The target was a UbiC transcription regulator-associated domain-containing protein from Candidatus Rokubacteria bacterium.

Target sequence: MNRQYYALTSQNPQLLGWRIVGLGVTAAEAERVAIATLPPLRADDLFAQTDHRNLRIVSRTEARRRYGITDHVVTSYYETDADRFLGDHQEA

Starting nanobody binder, numbered sequentially along the chain: DVQLQESGGGLVQAGGSLRLSCAASGSTSSFFAMGWWRQAPGKEREFVARILDDGDKYLADSVKGRFTISIDSAENTLALQMNRLKPEDTAVYYCFAYQNGAYWGQGTQVTVSS

Structure prediction before any mutation:
Amino acid sequence: MNRQYYALTSQNPQLLGWRIVGLGVTAAEAERVAIATLPPLRADDLFAQTDHRNLRIVSRTEARRRYGITDHVVTSYYETDADRFLGDHQEA
Amino acid sequence: DVQLQESGGGLVQAGGSLRLSCAASGSTSSFFAMGWWRQAPGKEREFVARILDDGDKYLADSVKGRFTISIDSAENTLALQMNRLKPEDTAVYYCFAYQNGAYWGQGTQVTVSS
């Protein structure tokens, strides 16, 4: 892939690490994708506030070297795997 | 290389409260989910609660309204606040974290006496 920029955020980097919320050929594109992906900011939504506050736009190289973004994490951005981890505990 | 360590278990009277914590150490990768399972003597492991990496929460029906799962930003831990404890909550509580497979803690004993 020729994408060079990753938008990353985390609810708590020391606990959960970092996750991808946007990709782009430019930093501006990656940021726009992330803003469209994240829930809108609301005064009563602390999780949304945290994700917007922790948003980082970094190069692919920096994402891998400094933010722990592995091939698995990149693959998971394209797939939603979390519900299967919990077995049959899926919510509608 | 990821290790999960639970703390906060103990003995408590029915109706009381406990707060469990789980810290991650080692090469922390991106976790898509963290949560808690429990196992009572002679029973299968039972799901308790989980939180997704965007903050979405889910709790088992047996603990809804009594337990709260959260991320403690001061300690950088996963927390399980357990209120109005009942003897049937007695179990070993295991922290888990998921990325490309599950990581499990060693467990912390919670004992609720009547």

Structures and the effects of mutations were all inferred from computer predictions, not measured.

The first candidate, F31I with Q99K, scored below the starting design. In CDR1, isoleucine preserved phenylalanine's packing and backbone hydrogen bond with target L16. In CDR3, however, lysine lost glutamine's contact with target H72, and the neighbouring N100 also let go as the binder shifted. Losing H72 may have been the cost.

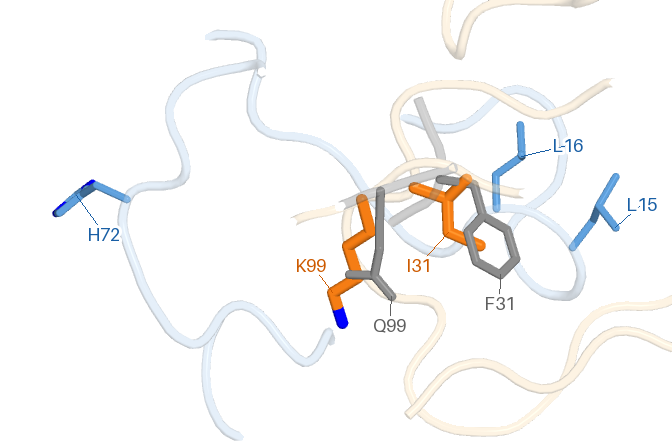
F31I and Q99K near target L15, L16 and H72, with old side chains gray, new ones orange and target residues blue. The close-ups each come from a single predicted structure, whose polar contacts are dashed; the description keeps to bonds found in a majority of the models.

F32K with G101T was predicted to be deleterious. The binder's F32 had rested against target H72 and S76, while G101 in CDR3 had no stable contact. The candidate could not be placed confidently, perhaps because this version of CDR1 relied on the aromatic ring.

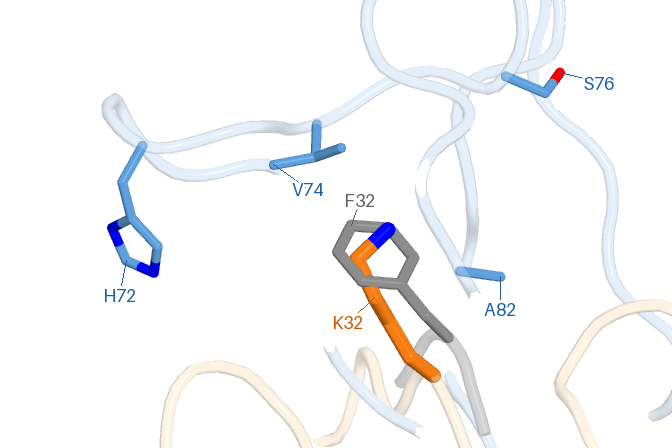
F32K with target H72, V74, S76 and A82.

T28I, Y58L and N100D together scored far below the incumbent, still the starting design. T28 in CDR1 had only grazed the target, but Y58 in CDR2 had lain against target H89 and E91, and N100 had contacted H72. Removing a ring or adding a charge could have disturbed these sites, though no reliable pose emerged to show it.

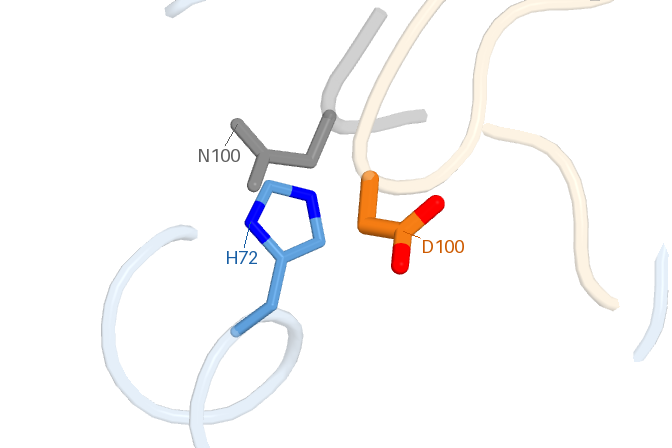
N100D laid onto the incumbent's pose, beside target H72.

The CDR2 pair R50P and I51V was predicted to be strongly deleterious. R50 had leaned on target L86, and I51 on target F47. The new binding position was uncertain, but proline, which lacks a backbone NH, may have disrupted the strand leading into the loop.

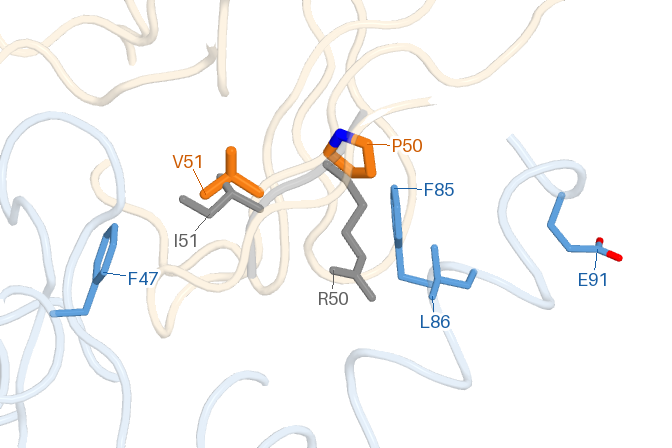
R50P and I51V with target F47, F85, L86 and E91.

Combining S30G, F31I and A102P scored far above the starting design, and all three were carried forward. S30 had hydrogen-bonded to the backbone of target W18 and touched V73; G30 paired with W18 backbone to backbone. The binder's T28 and S29 gained hydrogen bonds to the target backbone at G17 and W18, respectively. I31 still packed against target L16, without the old hydrogen bond, and P102 in CDR3 had no lasting contact. Glycine's flexibility plausibly let CDR1 settle along the target, although no mutation was tested alone.

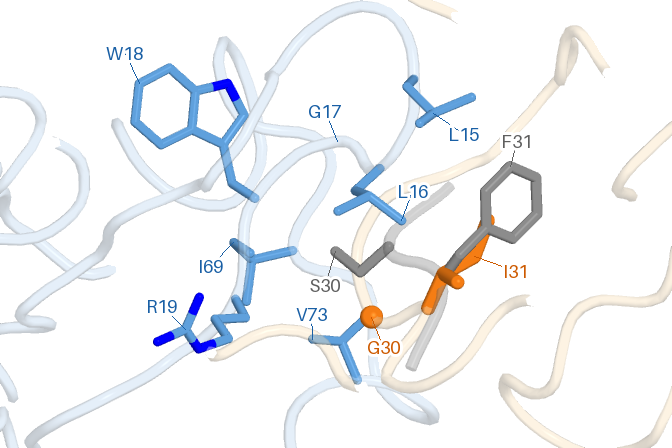
S30G and F31I with target L15, L16, G17, W18, R19, I69 and V73.

I31P with G101R fell far below this new incumbent. Proline still touched target L16, and arginine, like the glycine before it, found no stable partner. The hydrogen bonds from binder T28 and S29 disappeared, suggesting that proline constrained CDR1 into a less suitable shape.

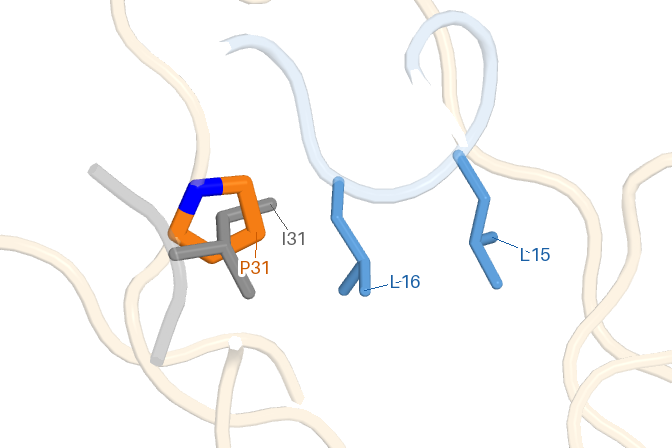
I31P beside target L15 and L16.

G30F, D53W and K57I were jointly predicted to be highly deleterious. F30 traded glycine's backbone bond for packing on target W18 and R19. In CDR2, W53 reached target T9, Q11, R19 and V21 but gave up aspartate's salt bridges to R19 and R84, while I57 lost lysine's contact with target F47. The binder shifted and its T28 and S29 bonds broke. Extra bulk apparently could not replace those polar interactions.

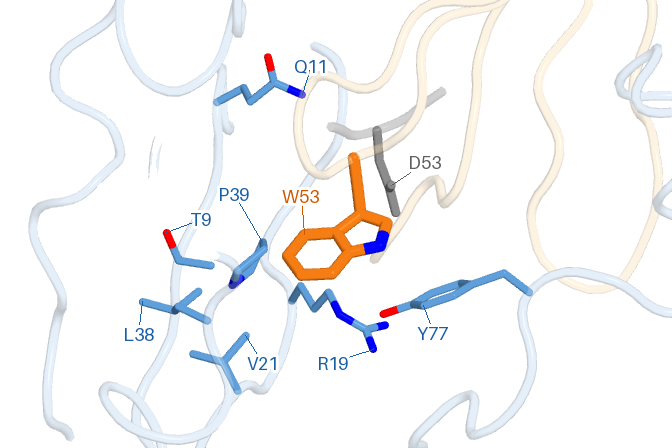
D53W with target T9, Q11, R19, V21 and Y77.

A candidate carrying T28I, F32P and D54N also scored far below the incumbent. T28 had bonded to target G17, F32 had by now been resting on target R84, and D54 in CDR2 had merely brushed target F47. With no trustworthy pose, the loss of threonine's hydroxyl and a proline in CDR1 were only suspects.

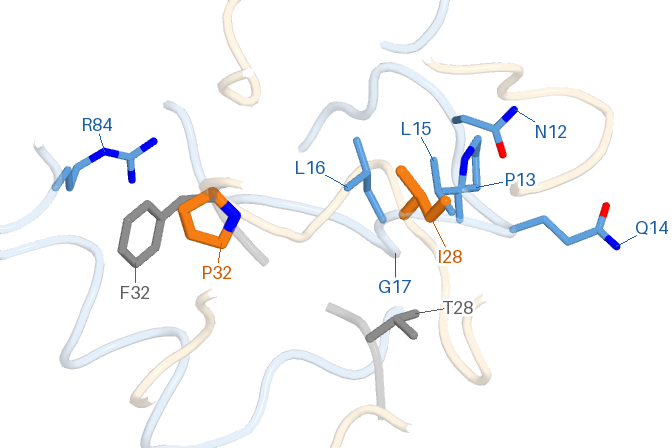
F32P and T28I laid onto the incumbent's pose, near target Q14, L15, L16, G17 and R84.

The prediction for G30L with L52I was strongly deleterious. G30 had paired with target W18, whereas L52 in CDR2 had scarcely reached target R84. The model could not settle on a placement, but replacing the flexible glycine seemed the more disruptive change.

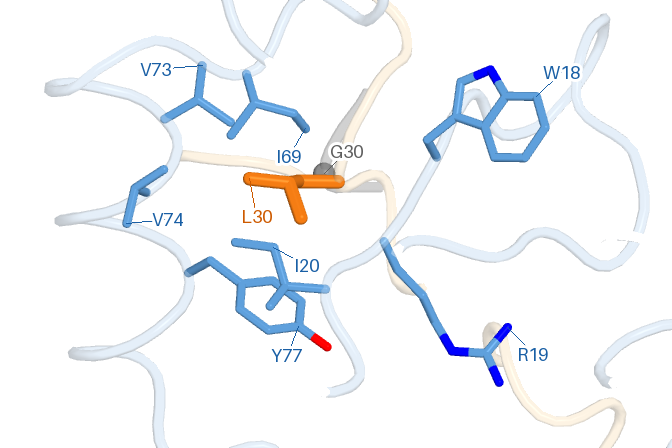
G30L with target W18, R19, I20, I69, V73, V74 and Y77.

G30K with Y98W scored well below the incumbent, a large drop. K30 lay against target W18 and R19 without glycine's backbone bond. In CDR3, W98 reached target D81, A82 and F85, where tyrosine had held no steady contact. But the binder moved, and T28 and S29 again lost their hydrogen bonds, which probably outweighed the new packing.

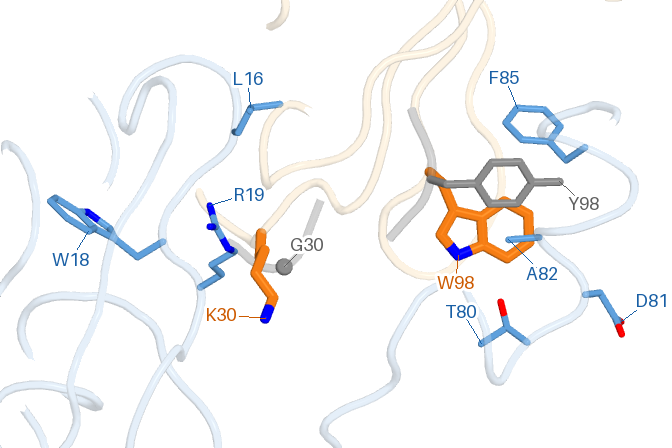
G30K and Y98W with target W18, R19, D81, A82 and F85.

F32Y with I51V was predicted to be neutral, leaving the incumbent in place. Tyrosine barely reached target R84, where phenylalanine had packed, and the shorter valine lost touch with target F47. Neither contact appeared essential.

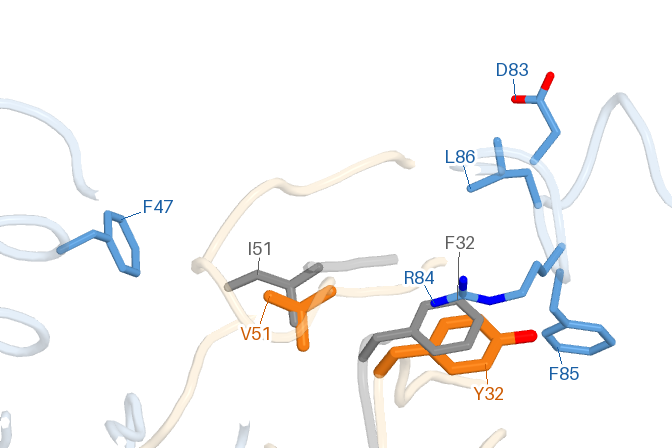
F32Y and I51V with target F47, D83, R84, F85 and L86.

Pairing G30L with I51L scored below the incumbent. L30 kept the backbone bond to target W18 and added packing against R19, I20, I69, V73 and V74. However, L51 lost isoleucine's contact with target F47, and binder Q99 left target H72. Filling this largely hydrophobic space may have come at the expense of CDR3's fit.

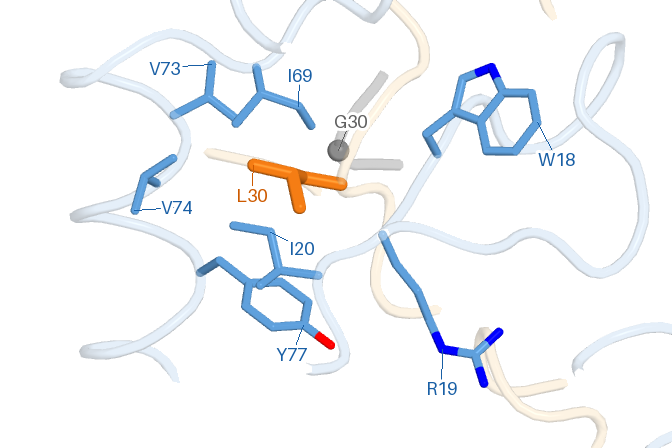
G30L with target W18, R19, I20, I69, V73 and V74.

T28R with G55L was predicted to be deleterious. R28 bonded to the backbone of target Q14 in place of G17. In CDR2, L55 pressed against target Q11 and F47, where glycine had hardly made contact. Binder I51 lost target F47 and binder D53 lost its salt bridge to R19, so the larger residues seemed to displace contacts as well as add them.

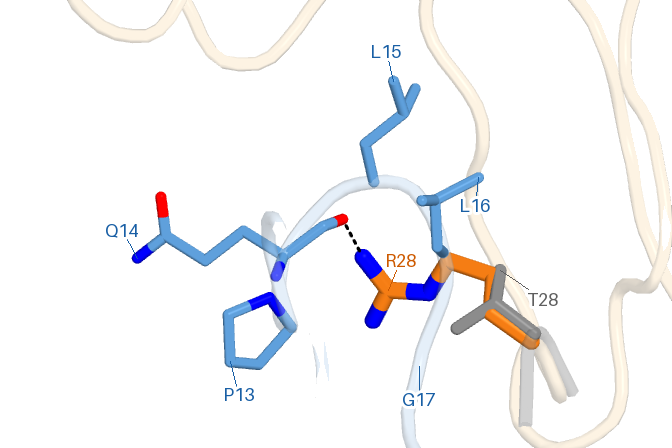
T28R with target P13, Q14, L15, L16 and G17.

F32K with G101T, tried again in the current background, scored above the incumbent, and both were kept. Lysine gave up phenylalanine's packing on target R84 and only brushed S76 and E79. T101, like glycine, had no stable contact, and binder D53 lost its salt bridge to R19. These contacts did not explain the gain, though a positive charge near E79 may have helped. The same pair had been deleterious in the starting design, so its effect depended on the mutations around it.

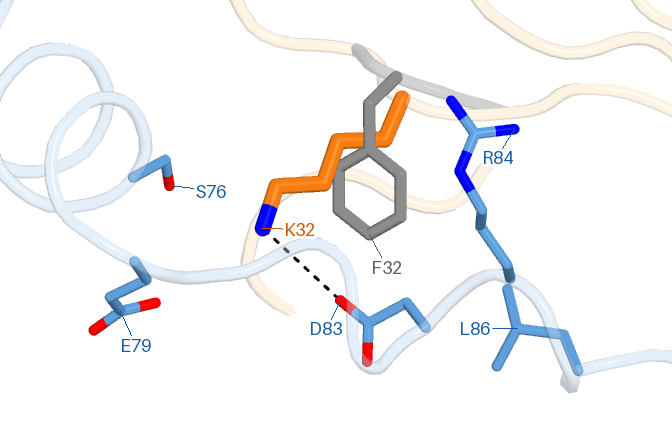
F32K with target S76, E79, D83, R84 and L86.

Three CDR1 leucines, G30L, I31L and M34L, scored far below the updated incumbent. L31 retained the contact with target L16, and L34 those with L15 and L16. L30 kept its W18 bond and packed against target residues including I69, V73 and Y77. Binder Q99 and N100 both left target H72, however, echoing the earlier hint that leucine at position 30 unsettled CDR3.

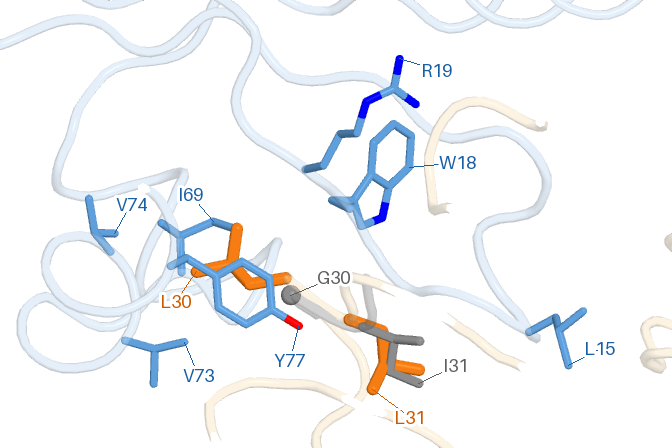
G30L and I31L with target L15, W18, R19, I69, V73, V74 and Y77.

G55V with P102R was predicted to be severely deleterious. G55 had only skimmed target Q11 and F47, and P102 had no steady partner. No confident pose was found; the glycine and proline may have mattered for the shapes of CDR2 and CDR3.

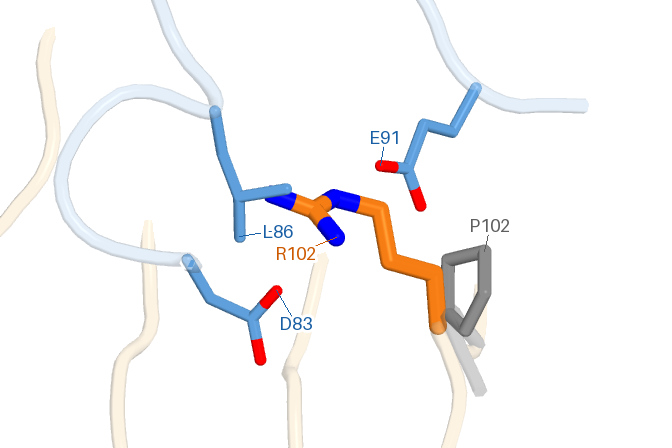
P102R laid onto the incumbent's pose, near target D83, L86 and E91.

The best design overall carried S30G, F31I, F32K, G101T and A102P. It scored far above the start, with a confidently predicted interface.

Final sequence: DVQLQESGGGLVQAGGSLRLSCAASGSTSGIKAMGWWRQAPGKEREFVARILDDGDKYLADSVKGRFTISIDSAENTLALQMNRLKPEDTAVYYCFAYQNTPYWGQGTQVTVSS

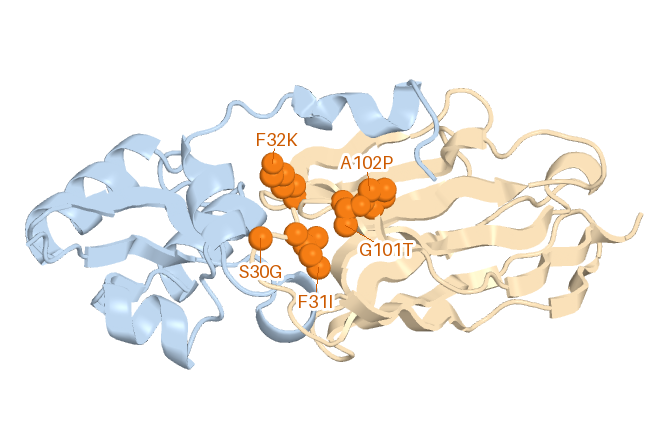
The final complex, with the target pale blue, the binder pale orange and the mutated side chains as orange spheres.

Above all, the predictions favored a CDR1 that followed the target's backbone at G17 and W18, using small polar residues at binder positions 28 and 29 and glycine at 30. Beside these, hydrophobic I31 and M34 covered the target's L15 and L16 patch. In the framework, I71 packed against target N12 and L15, N76 hydrogen-bonded to N12 and Q14, and W37 met H89, though none was varied.

In CDR2, the favored design kept D53 against target R19, without needing a salt bridge, and I51 and K57 against target F47. In CDR3, it placed aromatic Y98 on target L86 and the neutral amides Q99 and N100 on H72. Lysine at 32 with threonine at 101 was favored only once S30G, F31I and A102P were present.

The predictions disfavored every candidate with a bulky residue at binder position 30, a proline at 31, 32 or 50, or a replacement for T28 or G55. Since these mutations always came with others, individual blame remained uncertain, but added packing repeatedly failed to compensate when the CDR1 hydrogen bonds or the contacts with target H72 were lost.